# A nanobody against the F-box protein At1g48060

An arginine on a loop of the target, the Arabidopsis thaliana F-box protein At1g48060, sits where the nanobody's framework meets its third binding loop, CDR3. Nearby lie an aromatic patch on the target's strands and a short helical stretch.

Target sequence: MKPQEEEEKNENMARKRSKSSSSLSIPLDIATDIFLRLPAKSVVRFSCVAKHWSSITTAPYFTNSFETRPNLLFFFKEADRFFVVTVPKPNRRPNESVSHTSSQILDSYQTPYPKHSCFTIKTESVHGLICFQRGTKPIVWNPTMRKFKPLRKPDKSWESLTVFLGYDPLERTHKVVAMPCDKASDECRILTLGSADQESWRTVKTNYKHHPSRGNRKNNYGPCRCINGVLYYLAEIDRHRLIGKFAFLGHSNVKNSLPMWVLEGEKKGEWSTYNFLPLSHYDRRLEFHFKLIGITNDGELIYVPNTVFKTFEVIYIDPIRKTFSLVKYEGVADKGFRQRNGLGEDKPLRGIQYSPNHVETLLSL

Starting binder: DVQLVESGGGLVQPGGSLRLSCVASGFTFSSYSMGWVRQAPGKGLEWVSDISYSGDTGYADSVKGRFAISRDNAKNTLYLQMNRLKPEDTAVYYCAAEIEITFSGEYEFDYAGQGTQVTVSS

Predicted structure:
């Protein structure tokens, strides 16, 4: 073929490809919007199929913008395996005061359990990450990417500590905070994830000596909350209010009520107390089998079973609107789930840890 | 003033049977999941069996098919029928309410009894 004929054929092929891409393809900005709304497993699958999809989904802009609806994550161990399940938060009709619904799980997987299995679960899910501690060593987990990252000890001289996880919305970074827990201290250690010195702990002085408080089995409200870059937690001294409005669920000293302290402003010491009804008000026979594990970003109390036999039910209570929702999640603890995962049919699932408000993140650890 | 009182332990030959009982008081028995844990000499606690408030049962692999848990809510009593006993079943058996094994492997209970000794030897 002559050179000019090849050029015309190539231009025709280019125009044909361009027209075909125009008429059959999705514009880049629309494709990005579609991917941002997909489950993380779908995004990962698409990034493995085509190079240009991979370049979109791995770019810092995309990974920083990717965030799914909050869900309930739970996990447990059996033998050497670590089982992870996510379930959706139910959509409730605004005017429905009591509902009983069924729902399907979003995802489940199992993975080898990290060495030295004596983790304590001290953090809620914060922007898709969870931090464990094993003794004095923090371990960061991205459940979406199925990755664990051990961090160096915050201080070689500390024999016990509590770890918190926060997210700075201005920097768009996670921060790990460590404090000694068996002695009052005015120092903490902070580590920023994703920095060039990811394992560098810096010392920060607090305004007052304190140590973190512990929850108990029946009223485990979680160790902390991170709201707009401010870390709030229960302590033996109540001086860890920093910025913004937030609410704490307190340890109730009244059997038929649960106090909630709400910071009404940024002025020191201006707290309002609200009491709301415990689970026994809504269903007395269920209280003994459910425990409070936290609160959703929408202000709903979450109650989960103490032990999971053959069914998995979760109770959501809105204490302001006084609504009660019981959700039975299909595909958890049943015969099919147990067979697919090699679990015994006659064993209750035990040692289940729950993380409300979990969103999926593609952050690389 | 919650009490869980175990009884029915004793010495038995291998292949024999025992029936443990646990009488509860001081709480609403029918609202609780109940179960048995055991502690062999020099060992830690081991979960044996549970029965939920609604009657669902669970068994450890080491006892499945040999032990049967039941409850009588009218009598506030939990039972464990133990058949085909082995020397490995020798332990103190504790009745407990709301048995939890934490993610770290620690045992927690709302209530637990003082235990009854079961000894299986020839």
């Amino acid at each position: 073929m002559k050179p000019q004929e090849e050029e015309e054929k190539n231009e025709n092929m280019a125009r044909k490809r361009s027209k075909s891409s125009s008429s059959l393809s999705i514009p880049l900005d629309i494709a990005t919007d579609i991917f941002l709304r997909l489950p993380a497993k779908s995004v990962v699958r698409f990034s493995c199929v085509a190079k240009h999809w991979s370049s979109i989904t791995t770019a810092p802009y995309f990974t920083n913008s990717f965030e799914t609806r909050p869900n309930l994550l739970f996990f447990f161990k059996e033998a050497d395996r670590f089982f992870v399940v996510t379930v959706p938060k139910p959509n409730r009709r605004p005017n429905e005061s009591v509902s009983h619904t069924s729902s399907q799980i979003l995802d489940s997987y199992q993975t080898p359990y990290p060495k030295h299995s004596c983790f304590t679960i001290k953090t809620e899910s914060v922007h898709g990450l969870i931090c464990f501690q094993r003794g004095t060593k923090p371990i960061v987990w991205n459940p979406t990417m199925r990755k664990f990252k051990p961090l160096r000890k915050p201080d070689k001289s500390w024999e016990s500590l509590t770890v918190f996880l926060g997210y700075d919305p201005l920097e768009r970074t996670h921060k790990v905070v460590a404090m000694p827990c068996d002695k009052a201290s005015d120092e903490c250690r902070i580590l920023t994830l994703g920095s060039a010195d990811q394992e560098s702990w810096r010392t920060v002085k607090t305004n007052y000596k304190h140590h973190p408080s512990r929850g108990n089995r029946k009223n485990n409200y979680g160790p902390c909350r991170c709201i707009n870059g401010v870390l709030y937690y229960l302590a033996e001294i109540d001086r860890h209010r920093l910025i913004g409005k937030f609410a704490f669920l307190g340890h109730s000293n009244v059997k038929n009520s649960l106090p909630m302290w709400v910071l009404e402003g940024e002025k020191k010491g201006e707290w309002s107390t609200y009491n709301f009804l415990p689970l026994s008000h809504y269903d007395r026979r269920l209280e003994f089998h459910f425990k409070l594990i936290g609160i959703t970003n929408d202000g709903e109390l979450i109650y989960v079973p103490n032990t999971v036999f053959k069914t998995f039910e979760v109770i959501y209570i809105d204490p302001i609107r006084k609504t009660f929702s019981l959700v039975k999640y299909e595909g958890v603890a049943d015969k099919g789930f147990r067979q697919r995962n090699g679990l015994g049919e006659d064993k209750p699932l035990r040692g289940i840890q729950y993380s409300p408000n979990h969103v999926e993140t593609l952050l690389s650890l | 003033d919650v009490q869980l009182v175990e009884s029915g332990g004793g010495l038995v030959q291998p292949g024999g049977s025992l029936r443990l009982s646990c009488v509860a008081s001081g709480f609403t028995f029918s609202s609780y999941s109940m179960g048995w844990v055991r502690q062999a000499p020099g060992k830690g606690l081991e979960w044996v069996s549970d029965i939920s408030y609604s009657g669902d049962t669970g068994y450890a692999d080491s006892v499945k098919g040999r032990f049967a848990i039941s409850r009588d809510n009218a009598k506030n009593t939990l039972y464990l029928q133990m058949n085909r006993l082995k020397p490995e079943d020798t332990a103190v058996y504790y009745c407990a309410a709301e048995i939890e094994i934490t993610f770290s492997g620690e045992y927690e209970f709302d209530y637990a009894g003082q235990g009854t000794q079961v000894t299986v030897s020839s």

All structures and outcomes here are computed, and none has been measured. Residues are numbered sequentially along each chain, not by an antibody scheme. Each trial edits the baseline, the best binder so far.

## CDR3 and the aromatic patch

Trial 1 changes I to Y at position 101 and F to W at position 103. Binder I101 rests on target R350 and shares a backbone hydrogen bond with G351. Binder F103 nestles among target F75, F76, K77, F82, F119 and Q353. Once these edits are in the sequence, predicted affinity is lower. No reliable pose emerges. Enlarging both residues may crowd the loop, but neither edit is isolated.

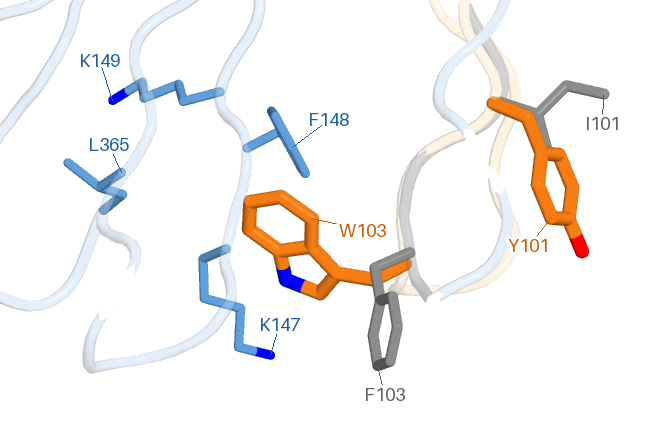
I to Y at position 101 and F to W at position 103, with the old binder overlaid on the new pose, old side chains gray, new ones orange, and target K147, F148, K149 and L365 blue. The close-ups each come from a single predicted structure, whose polar contacts are dashed; a bond that most other predictions lack is treated as absent in the text.

Trial 2 changes I to S at position 99, F to Y at 103 and E to D at 108. Binder F103 fills the patch, I99 bonds through its backbone to target R350, and E108 forms a salt bridge with target R217. Under these edits, modelled affinity moves downward. The binder's placement is uncertain, so contacts cannot explain the loss.

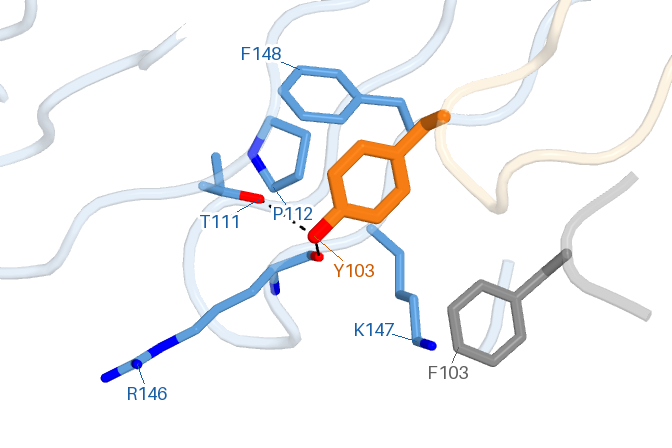
F to Y at position 103, with the old binder overlaid on the new pose, near target T111, P112 and F148.

Trial 3 changes S to W at position 31, F to L at 103 in the patch, and S to Y at 104. Binder S31 contacts target F288 and H289, while S104 grazes target K77. The variant is predicted to underperform the baseline. Its pose is unreliable, though losing the ring at 103 or adding bulk at either serine could be responsible.

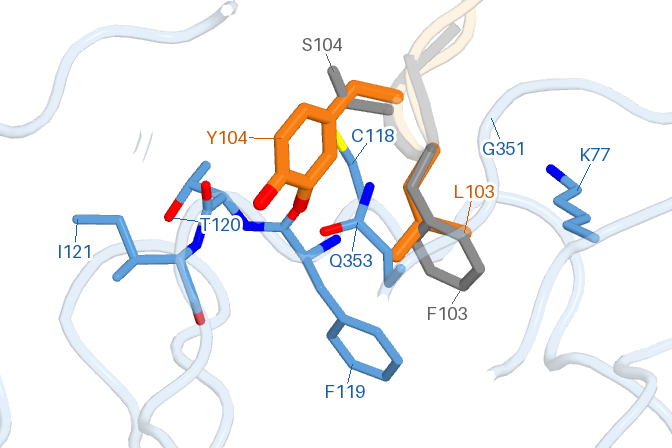
F to L at position 103 and S to Y at 104, near target K77, F119 and Q353.

Trial 4 changes G to A at position 58, F to W at 103 and G to D at 105. Away from F103's patch, binder G58 brushes target F309, D346 and P348; G105 has no stable contact. With these edits in place, expected affinity is lower. No pose is convincing, possibly because one of the glycines allows a backbone shape that its replacement resists.

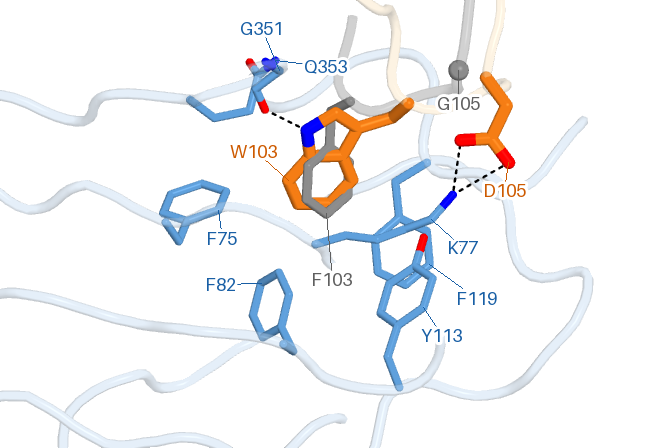
F to W at position 103 and G to D at 105, near target F75, F82 and Y113.

Trial 5 changes F to W at position 103, in the patch, and E to Y at 106, which has no regular partner. Computed affinity moves downward. The binder finds no dependable placement, and the cause is unclear. The starting design remains the baseline.

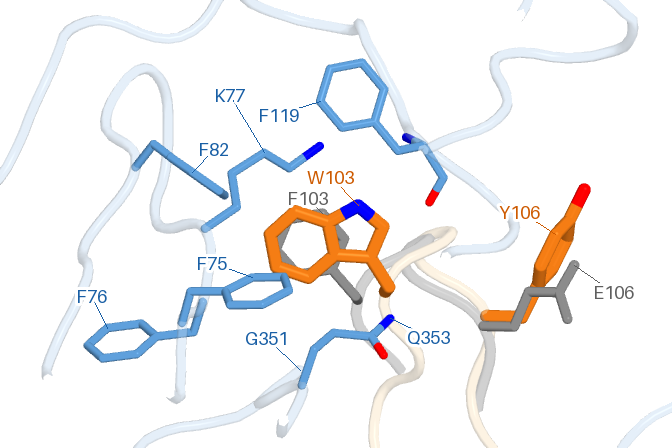
F to W at position 103 and E to Y at 106, near target F75, F82 and F119.

Trial 6 changes S to D at position 30, E to Q at 98, F to W at 103, S to D at 104 and G to N at 105. Binder E98 hydrogen-bonds to target N306, F103 occupies the patch, and S104 skims target K77; S30 and G105 lack steady partners. In prediction, this binder outperforms the baseline, and all five edits carry forward.

Binder W103 fits the patch and reaches target Y113, Q98 bonds to the backbone of target F288, and D104 pairs with target R217. Binder D61 loses its salt bridge to target K347, and I101 its backbone bond to target G351. Tryptophan evidently can fit at 103, perhaps helped by the new polar contacts, but no single edit can take the credit.

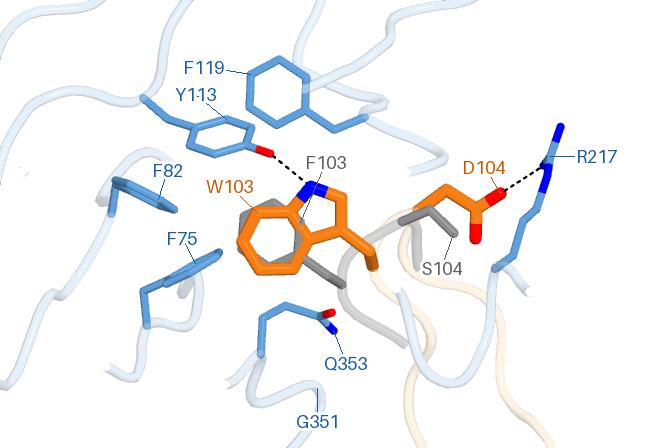
F to W at position 103 and S to D at 104, near target F82, Y113 and R217.

## The surface around target H289 and F309

Trial 7 changes S to M at position 52 and Q to T at 98. Binder S52 lies against target F309, and Q98 bonds to target F288. Once both edits are in, predicted affinity is far lower. The pose is unresolved. Methionine may be too long beside the ring, or threonine too short to keep the hydrogen bond.

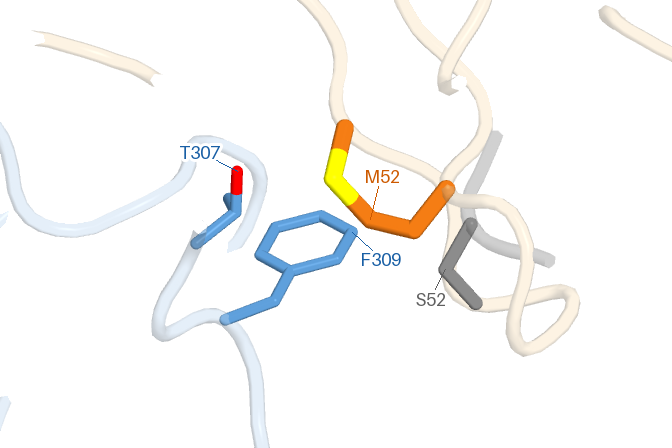
S to M at position 52, near target T307 and F309.

Trial 8 changes S to N at position 33 and Y to W at 107. Binder S33 lightly touches target H289 and F309, and Y107 makes no lasting contact. Under this pair, modelled affinity moves upward, and both are kept. Binder N33 hydrogen-bonds to target H289, W107 lies on target R350, and D56 now meets target K310. A broad indole ring suits arginine's flat, charged end, which may contribute.

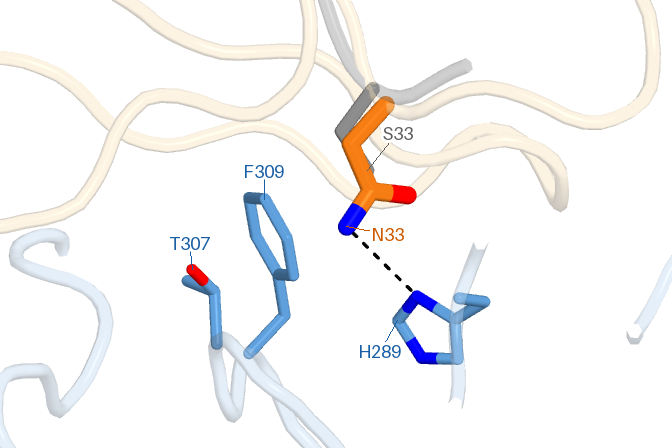
S to N at position 33, near target H289, T307 and F309.

Trial 9 changes N to S at position 33, D to E at 104 and N to G at 105. The old residues respectively bond to target H289, pair with R217 and graze K77. This binder is predicted to outperform the baseline and replaces it. The hydrogen bond and salt bridge disappear, while binder W103 gains a hydrogen bond to the backbone of target F119. Glycine may let the loop seat the indole better, and N33 appears dispensable.

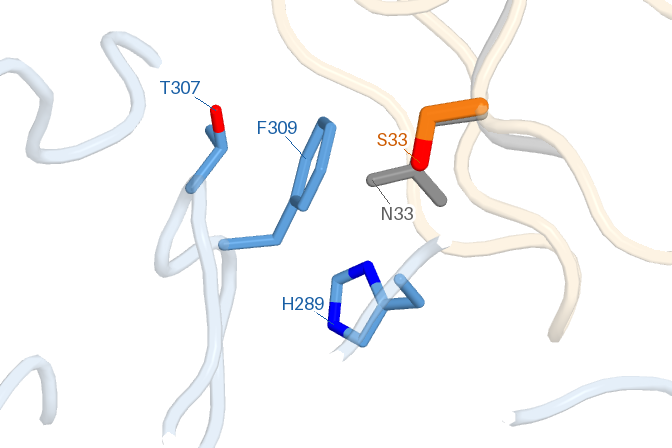
N to S at position 33, near target H289, T307 and F309.

## The rim near target R284 and E313

Trial 10 changes T to I at position 28, S to R at 54, and E to Q at both 106 and 108. Binder T28 brushes target R284 and E108 pairs with target R217; S54 and E106 have no steady contacts. With these edits, expected affinity is slightly higher, and all carry forward. Binder R54 hydrogen-bonds to target T311 and forms a salt bridge with E313, plausibly outweighing the bridge lost at 108.

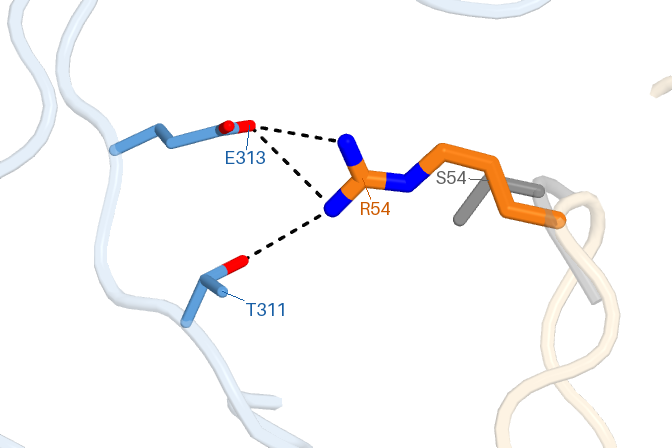
S to R at position 54, near target T311 and E313.

Trial 11 changes I to T at position 28 and Q to T at 108. Binder I28 only skims target R284, and Q108 has no fixed partner. Computed affinity hardly moves, so the baseline stays. Both threonines remain peripheral, which likely explains the tolerance, and a new bond from binder Q106 to target R217 brings no evident gain.

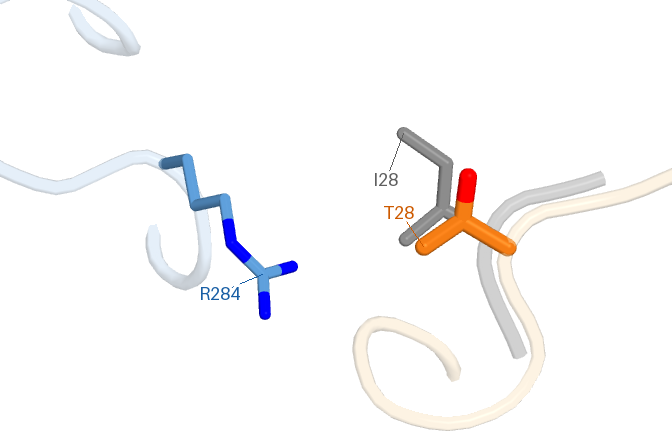
I to T at position 28, near target R284.

Trial 12 changes S to Q at position 31 and R to Y at 54. Binder S31 touches target F288 and bonds through its backbone to H289, while R54 holds target T311 and E313. The variant is predicted to underperform the baseline by a wide margin. Binder Q31 keeps serine's contacts, but Y54 merely grazes target F309, and binder W47 and W107 come off target R350. Losing the charge pair is a likely contributor, though the edits are not separated.

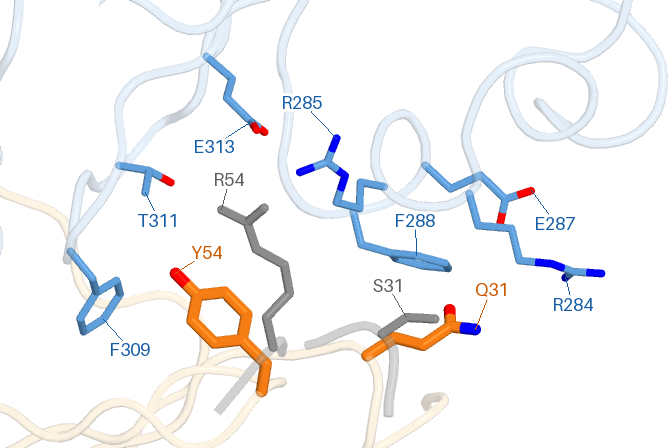
S to Q at position 31 and R to Y at 54, near target F288, F309, T311 and E313.

Trial 13 changes I to T at position 28, S to T at 31 and W to F at 103. Binder I28 and S31 border the target helix, and W103 fills the patch and bonds to target F119. Once these edits are in, predicted affinity is about the same, and none is kept. Binder T31 leans on target R285, and F103 covers the patch without the indole's hydrogen bond. Bonds from binder I101 to target G351 and from binder E104 to target R217 may compensate.

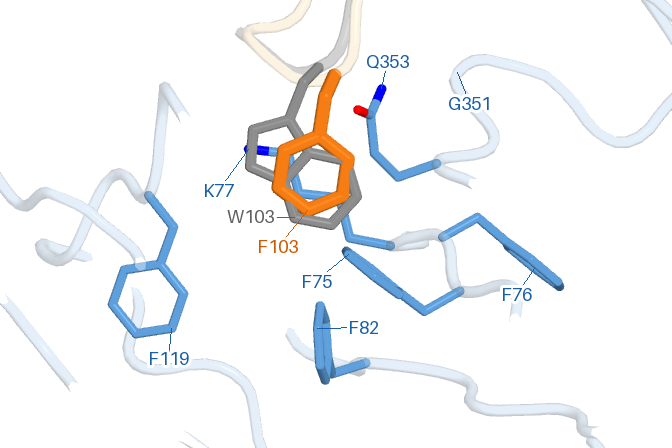
W to F at position 103, near target F75, F82, F119 and Q353.

Trial 14 changes only I to T at position 28, beside target R284, and S to T at 31, against target F288 and H289. Modelled affinity is essentially unmoved, and the baseline stands. Binder T28 has no steady contact, and T31 again shifts to target R285. Together with trial 13, this suggests that F and W serve about equally at 103 in this background.

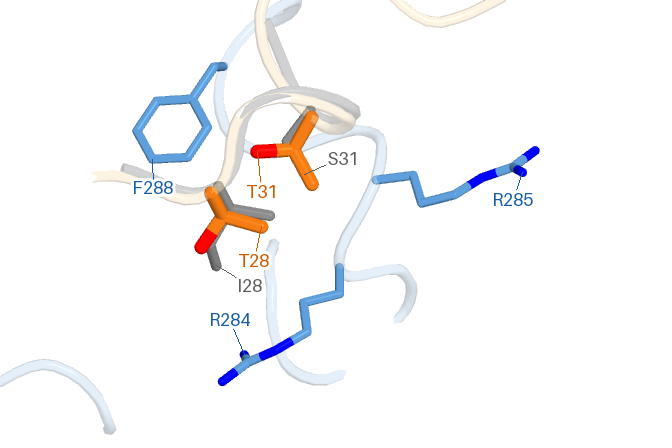
I to T at position 28 and S to T at 31, near target R284, R285 and F288.

## The whole interface

The best design comes from trial 10. It is predicted to bind far better than the start, with moderate confidence in its interface. Its new residues are I28, D30, R54, Q98, W103, E104, Q106, W107 and Q108.

Final binder: DVQLVESGGGLVQPGGSLRLSCVASGFIFDSYSMGWVRQAPGKGLEWVSDISYRGDTGYADSVKGRFAISRDNAKNTLYLQMNRLKPEDTAVYYCAAQIEITWEGQWQFDYAGQGTQVTVSS

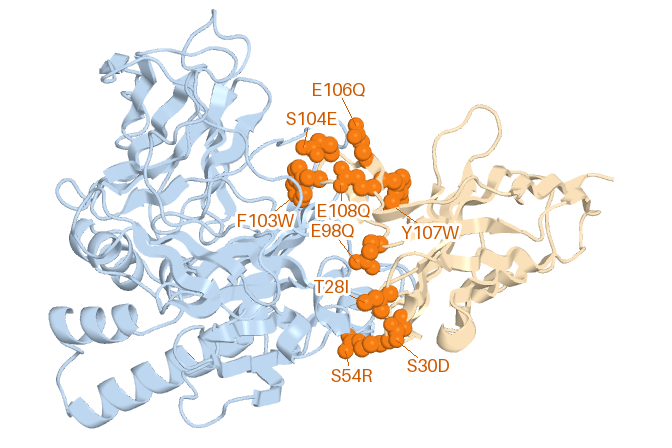
The final complex, with the target pale blue, the binder pale orange and side chains that differ from the start as orange spheres.

The predictions favor F or W at binder position 103 for the target's aromatic patch, with tryptophan's success depending on the accompanying residues. Around target R350, they favor binder W47, I101 and W107 for packing and acidic D50 for a salt bridge. Binder R54 complements target E313, and Q98 offers an amide to the backbone of target F288. The final model also pairs binder D30, D61 and K64 with target R284, K347 and D346 respectively, though none of these is tested alone.

Binder positions 28, 31 and 108 tolerate threonine. The predictions disfavor combinations that put bulky residues at 31, 52 or 101, replace R54 with tyrosine, or put L or Y at 103, although each of these warnings rests on edits made in groups.